The target is the FabZ form of bacterial 3-hydroxyacyl-[acyl-carrier-protein] dehydratase, an enzyme of fatty acid synthesis. Its binding site lies mostly on β-strands, and the binder is a 117-residue nanobody.

Target sequence: MNREALKRIMPHREPMLLLDEAVVVNETTAHATVRLRGDEFFLQGHFPGNPVLPGVIQCEMMAQACAVLLGEGGKKIPYFTGIREAKFRAPIRPGDLLKIEAVLTRTRAPFYFAKAQIRVANRLAAEAEISFALMEDT

Starting nanobody: QWQLVESGGGLVQAGGSLRLSCTASGFTFSDYWMGWYRQTAGNEREWVAFISIEGIPIYADSVKGRFTISRDNAKNTVYLQMNSLKPEDTAVYYCAAFSPAEQTLSWGQGTPVTVSS

The two are predicted to dock like this:
């Protein structure tokens, strides 16, 4: 799924649609990719002459990969209920290809629980445990 | 020691109303999503409604428009107003608390609701 296809299954839109591509591997696992270009809004001023992907944006990318699994046709809003054990193990910089894996670990509607990670050049750069609820679009 | 105590269940005619209450103790009530599940014999518990820490409600499709959830943090109590009841609403209703911080879900003992045709 490219960005246009992602807009059909997720409510996120530019500039907050952060995933470039995603695939549902199975009922509990999604993979997504992001090519960090360097001109993204969240790199402006973070930091002058030394652009680094903010950790909070890494969390959002991982959460969007989780949302791909739910496939609600963009009708429901995924609402964070928590982020646990977020670890940022290596800086991520312009030009990096981010490979994101999201795994649903428990489903107890309306709550969903996942583990997610970001790898760059096959090295673990970030990971987190994510929970969220699906809420109505109003 | 924390507890969830449900009340307000009973027998009601179809088309009628009931109000369930759940009083909590032993934890900081305002830090939890509060809600309700229900269970019929031989089936898994299904969610009914939840209300967020900030008071935003969500409803299962089967009860949307008929049930209203609310919370009173001063009284450590969550309410479920059930209107236009149907026989298929017959179940044991469980109060539930979800901790975003611990990512855990906990249950009360349940209160039976019977809706007769």
């Amino acid at each position: 799924m490219n960005r246009e296809a992602l807009k059909r299954i997720m409510p996120h839109r530019e500039p907050m649609l952060l995933l470039d591509e995603a695939v549902v591997v199975n009922e509990t696992t999604a993979h997504a990719t992001v090519r960090l270009r360097g001109d993204e809004f969240f790199l402006q001023g973070h930091f002058p002459g030394n652009p680094v992907l903010p950790g909070v944006i890494q969390c959002e990318m991982m959460a969007q990969a989780c949302a791909v699994l739910l496939g609600e046709g963009g009708k429901k809003i995924p609402y964070f209920t928590g982020i646990r054990e977020a670890k940022f193990r290596a800086p991520i910089r312009p030009g990096d290809l981010l490979k994101i894996e999201a795994v649903l670990t428990r489903t107890r509607a309306p709550f969903y629980f996942a583990k997610a990670q970001i790898r760059v050049a096959n090295r673990l750069a970030a990971e987190a445990e994510i929970s969220f609820a699906l809420m109505e679009d109003t | 020691q924390w507890q969830l105590v449900e009340s307000g269940g009973g027998l009601v005619q179809a088309g009628g109303s009931l109000r369930l209450s759940c009083t909590a103790s032993g934890f900081t009530f305002s830090d939890y999503w509060m809600g309700w599940y229900r269970q019929t014999a031989g089936n898994e518990r299904e969610w009914v409604a939840f209300i967020s820490i900030e008071g935003i409600p969500i409803y299962a499709d089967s009860v949307k428009g008929r049930f209203t959830i609310s919370r009173d943090n001063a009284k450590n109590t969550v309410y479920l107003q059930m209107n236009s009841l149907k026989p298929e609403d017959t179940a044991v209703y469980y109060c539930a608390a979800f901790s975003p911080a611990e990512q855990t879900l906990s249950w009360g003992q349940g209160t039976p609701v019977t809706v007769s045709s």

Numbering is sequential along each chain, with no antibody scheme. The site combines a nonpolar patch, including target P110, F111, F113, A133 and M135, with charged residues such as K76, R84, R108 and E136. The nanobody meets it with all three CDRs and part of its framework. Structures and binding effects alike come from modelled interfaces, not measurements. Each variant is compared with the baseline, the best design up to that point.

## Variant 1: F50I and I58V

In the binder's CDR2, F50 rests on target P110 and F111, and I58 on P110 and M135. With F50I and I58V, the nanobody is predicted to be a far poorer binder than the baseline. No reliable bound arrangement emerges. Shrinking both side chains may uncover the nonpolar patch, though their effects cannot be separated here. Neither is kept.

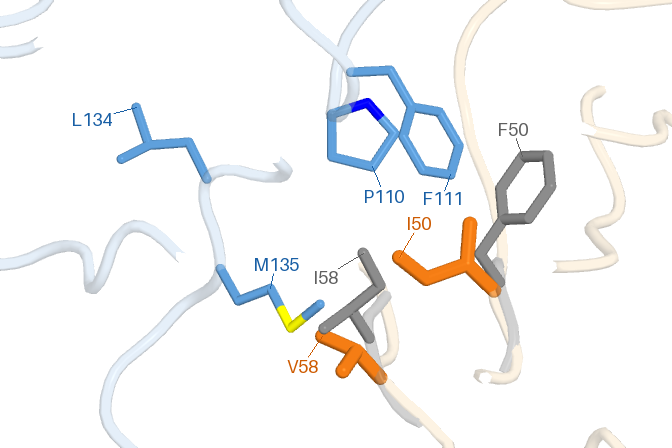
F50I and I58V, with old side chains gray, new ones orange, and target P110, F111, L134 and M135 blue. Each close-up shows one of several predicted models, with close polar atoms joined by dashes; a bond that most other predictions lack is treated as absent in the text.

## Variant 2: T104Q

Binder T104, in CDR3, has no consistent contact with the target. Swapping in T104Q is expected to leave an about equally good binder. Glutamine finds no lasting partner either, which probably explains the result. T104 stays.

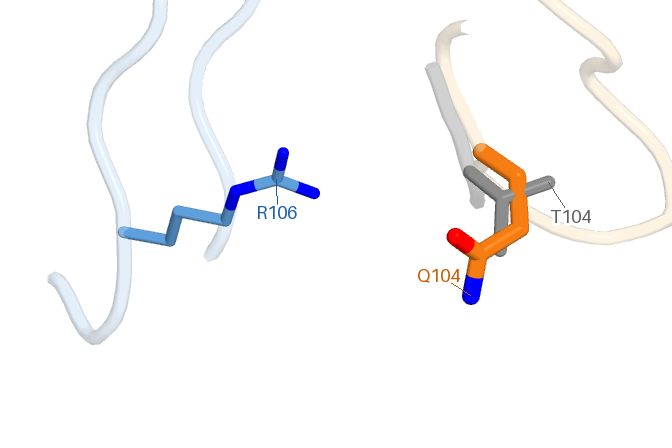
T104Q with target R106.

## Variant 3: W33S

Binder W33, in CDR1, lies against target Y79, T81, F111 and A133. W33S is worth a look because it severely impairs predicted binding. The variant cannot be placed on the target with confidence, plausibly because serine offers little to replace the broad indole surface. W33 stays.

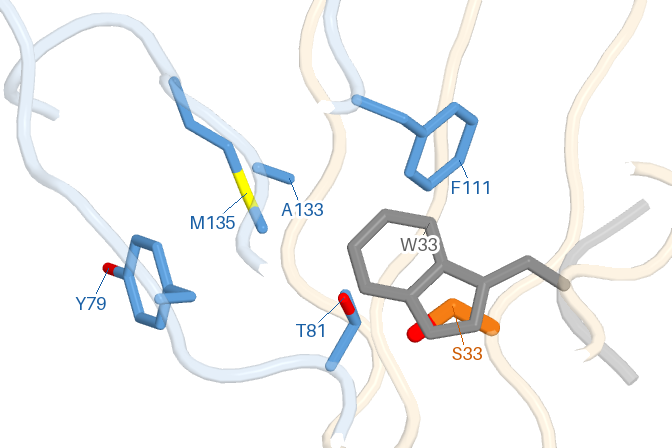
W33S with target Y79, T81, F111, A133 and M135.

## Variant 4: I53P

Binder I53, in CDR2, makes no regular target contact. Assuming the binder acquires I53P, the complex is expected to be about as stable as before. Proline also stays out of contact. Binder W33 loses its packing with target A133, and binder Y37 with target R108, apparently at little cost. The baseline is unchanged.

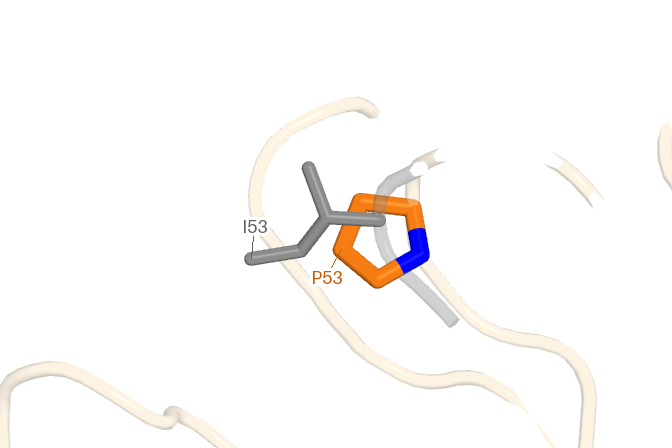
I53P, with no target residue near enough to draw.

## Variant 5: D31E

Binder D31, in CDR1, has no steady partner on the target. The thing to know about D31E is that it leaves the predicted interaction essentially alone. Glutamate keeps the charge, and its extra length seems to reach nothing useful. D31 stays.

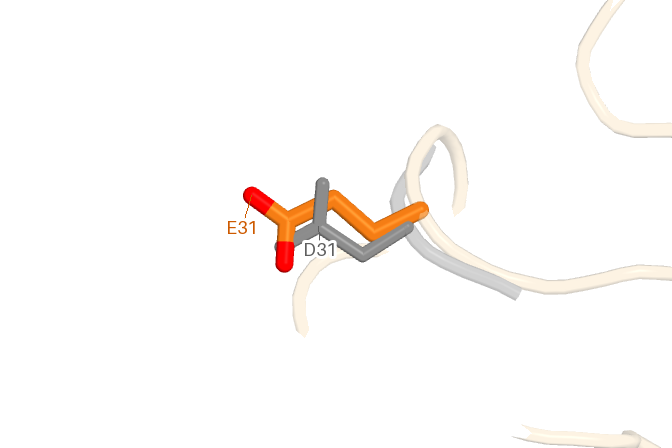
D31E, with no target residue close enough to show.

## Variant 6: I58T and Y59F

In CDR2, binder I58 touches target P110 and M135, while Y59 has no persistent contact. I58T and Y59F together give a better predicted binder than the baseline. T58 retains the packing and adds a hydrogen bond to the backbone of target L134. The backbone of F59 hydrogen-bonds to target K76 and E136, and binder D61 no longer sits near the like-charged E136.

Added hydrogen bonding and reduced repulsion probably contribute, but neither mutation can be credited alone. Both enter the baseline.

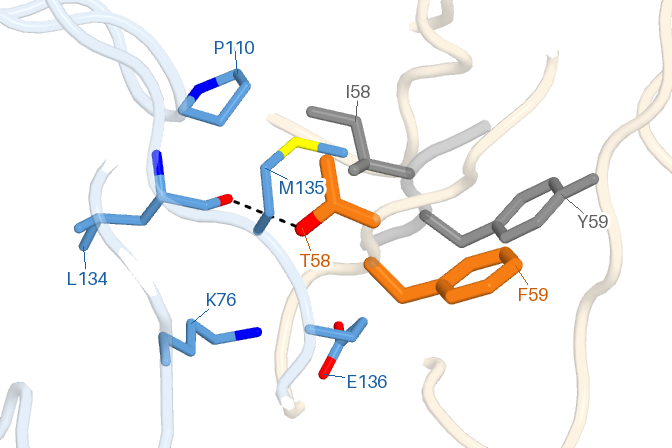
I58T and Y59F with target K76, P110, L134, M135 and E136.

## Variant 7: S52D

Binder S52, in CDR2, only grazes target M135. Swapping in S52D is predicted to leave a weaker binder. Aspartate packs against M135, while binder Q103 loses its packing with target R84. Holding a carboxylate against a nonpolar side chain may cost more in lost hydration than the contact returns. S52 stays.

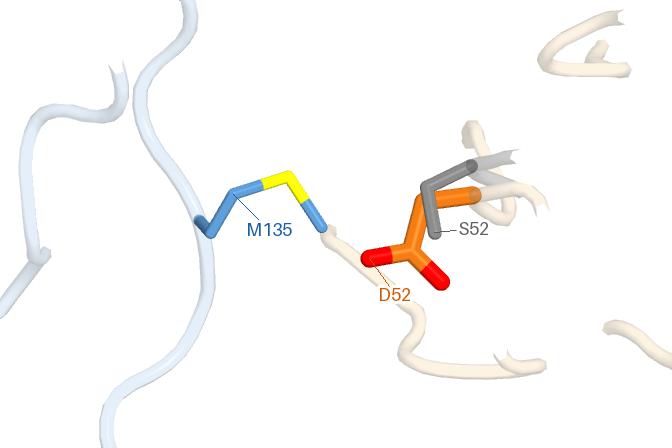
S52D with target M135.

## Variant 8: F50L

The ring of binder F50 covers target P110 and F111. F50L deserves attention because it sharply impairs modelled binding. No dependable complex is obtained. Leucine is still hydrophobic, so this single mutation suggests that the ring's size or flat shape matters. F50 stays.

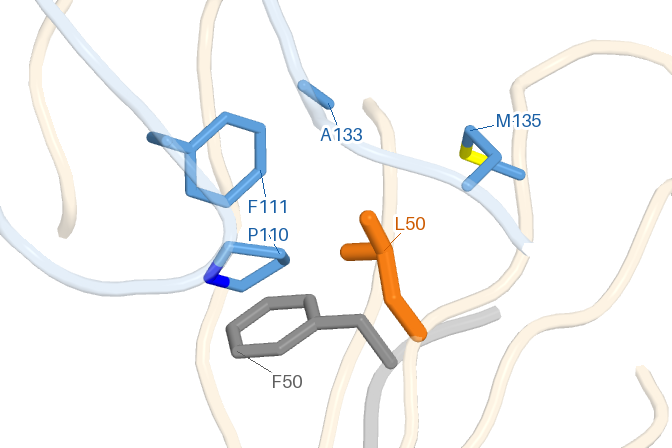
F50L with target P110, F111, A133 and M135.

## Variant 9: F50P

F50P replaces the same binder ring over target P110 and F111. With this mutation, the complex is expected to be much less stable, and its geometry is left uncertain. Proline removes both the aromatic surface and a backbone NH, so it may disturb the local fold as well as the packing. It is not kept.

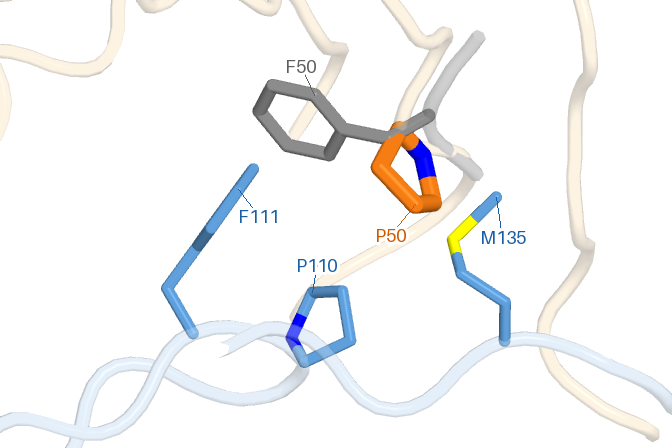
F50P with target P110, F111 and M135.

## Variant 10: L105F

Binder L105, in CDR3, sits against target R108 and F111 in the baseline. The main point about L105F is that it strengthens the predicted interaction. Phenylalanine touches the same residues, so new partners do not explain the gain. Its flat ring may fit better against the arginine and the aromatic side chain. L105F joins the baseline.

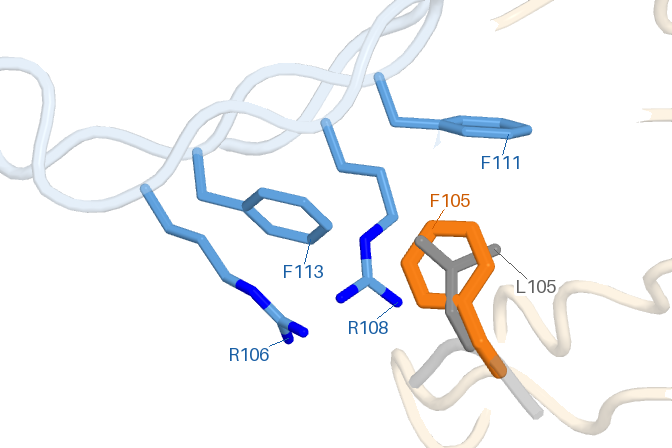
L105F with target R106, R108, F111 and F113.

## Variant 11: Q103W

Binder Q103, in CDR3, hydrogen-bonds to target R84 and S131 and leans on R84 and F113. With Q103W, the nanobody is predicted to bind better than the baseline. Tryptophan gives up the R84 hydrogen bond but keeps the other contacts, extends its packing to target G82, E129, I130 and S131, and bonds through its backbone to R106. Binder F105 also reaches target F113.

The indole probably helps by covering more of the strands while still offering a hydrogen bond donor. That appears to outweigh binder K64 approaching the like-charged target K76. Q103W is carried forward.

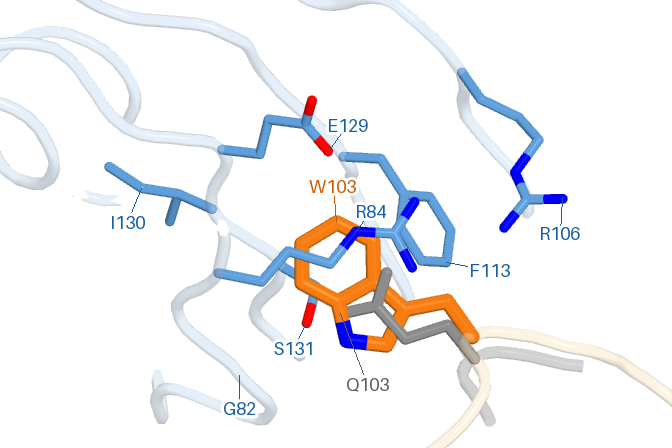
Q103W with target G82, R84, R106, F113, E129, I130 and S131.

## Variant 12: W33M and T58H

Binder W33 now contacts target T81, F111, A133 and M135, while T58 touches P110 and M135 and bonds to the L134 backbone. If the binder acquires W33M and T58H, the complex is predicted to be far less stable. M33 retains only F111, and H58 only M135. Binder F59 loses its backbone bonds, and binder I56 leaves M135. Binder D61 comes against the like-charged target E136, although binder K64 gains a bond to the target D137 backbone.

The CDR2 side of the interface seems to shift, and either mutation could be responsible. Neither is kept.

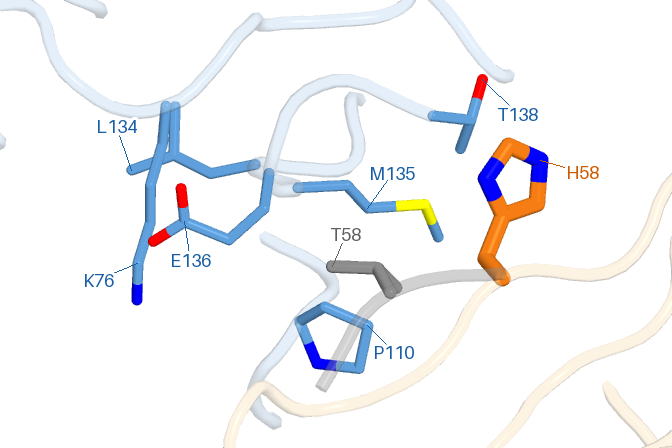
T58H with target K76, P110, L134, M135, E136 and T138.

## Variant 13: F98Y

Binder F98, in CDR3, meets target T81, F111 and F113. What matters about F98Y is that it leaves the computed interaction about the same. Tyrosine keeps F111 and F113 but loses T81, while binder W103 gains target I83. The preserved aromatic packing probably accounts for the tolerance. F98 stays.

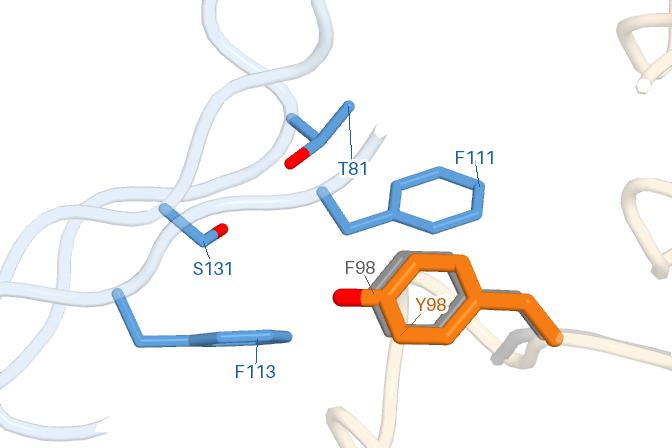
F98Y with target T81, F111, F113 and S131.

## Variant 14: W33V

Binder W33 spans target T81, F111, A133 and M135. Swapping in W33V is expected to leave a much weaker binder. No trustworthy binding mode is found. Valine is nonpolar but presumably too short to bridge these residues, so hydrophobicity alone seems insufficient. W33 stays.

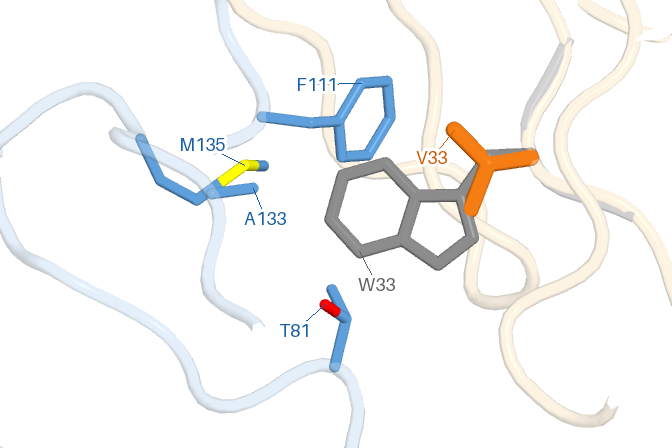
W33V laid onto the earlier design's pose, with target T81, F111, A133 and M135.

## Variant 15: S52M and W103F

Binder S52 brushes target M135, while W103 lies across the strands around target R84, F113 and S131. The pairing of S52M and W103F is worth a look because it greatly impairs predicted binding. M52 packs against target Y79 and M135. F103 keeps most of tryptophan's contacts but loses E129 and the S131 hydrogen bond, and binder F59 loses its bonds to target K76 and E136.

The missing indole NH, or displacement of CDR2 by the larger methionine, could explain the loss, but neither mutation is tested alone. Both are dropped.

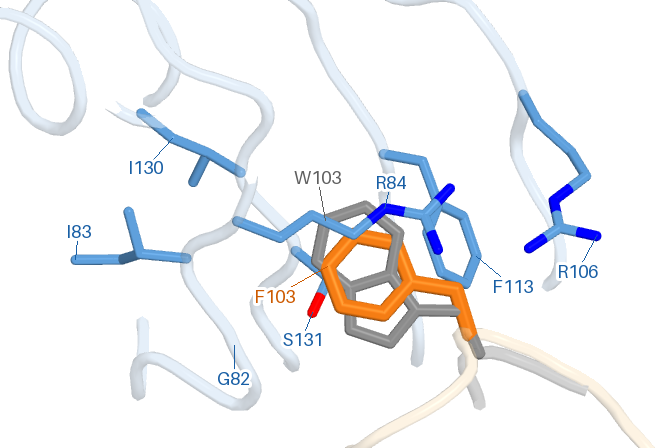
W103F with target G82, I83, R84, R106, F113, I130 and S131.

## The final design

The best design carries I58T, Y59F, Q103W and L105F. It is predicted to bind far better than the starting nanobody, and its interface is modelled with confidence.

Final nanobody: QWQLVESGGGLVQAGGSLRLSCTASGFTFSDYWMGWYRQTAGNEREWVAFISIEGIPTFADSVKGRFTISRDNAKNTVYLQMNSLKPEDTAVYYCAAFSPAEWTFSWGQGTPVTVSS

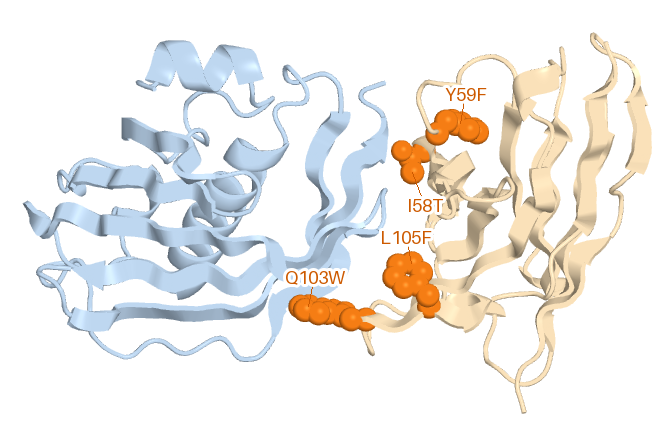
The whole final complex, with the target pale blue, the binder pale orange and side chains that differ from the start as orange spheres.

## What this target wants

The predictions favor broad aromatic side chains over target P110, F111 and F113. Binder W33 and F50 appear central, since every replacement tried, even a hydrophobic one, comes with much weaker predicted binding. In CDR3, they favor phenylalanine over leucine at 105 and tryptophan over glutamine at 103, while 98 accepts phenylalanine or tyrosine. Framework Y37, W47 and W107 cover target R108 to P110, but their importance is untested.

Along target L134 to E136, the favored pairing is binder T58 with F59, which adds hydrogen bonds involving the backbone. The mutations tried at binder 31, 53 and 104, which lack steady contacts, make little predicted difference. Serine remains the preferred residue at 52. The predictions argue against an acidic side chain there beside target M135, against combinations that break the backbone bonds of F59, and against giving up the rings at 33 and 50.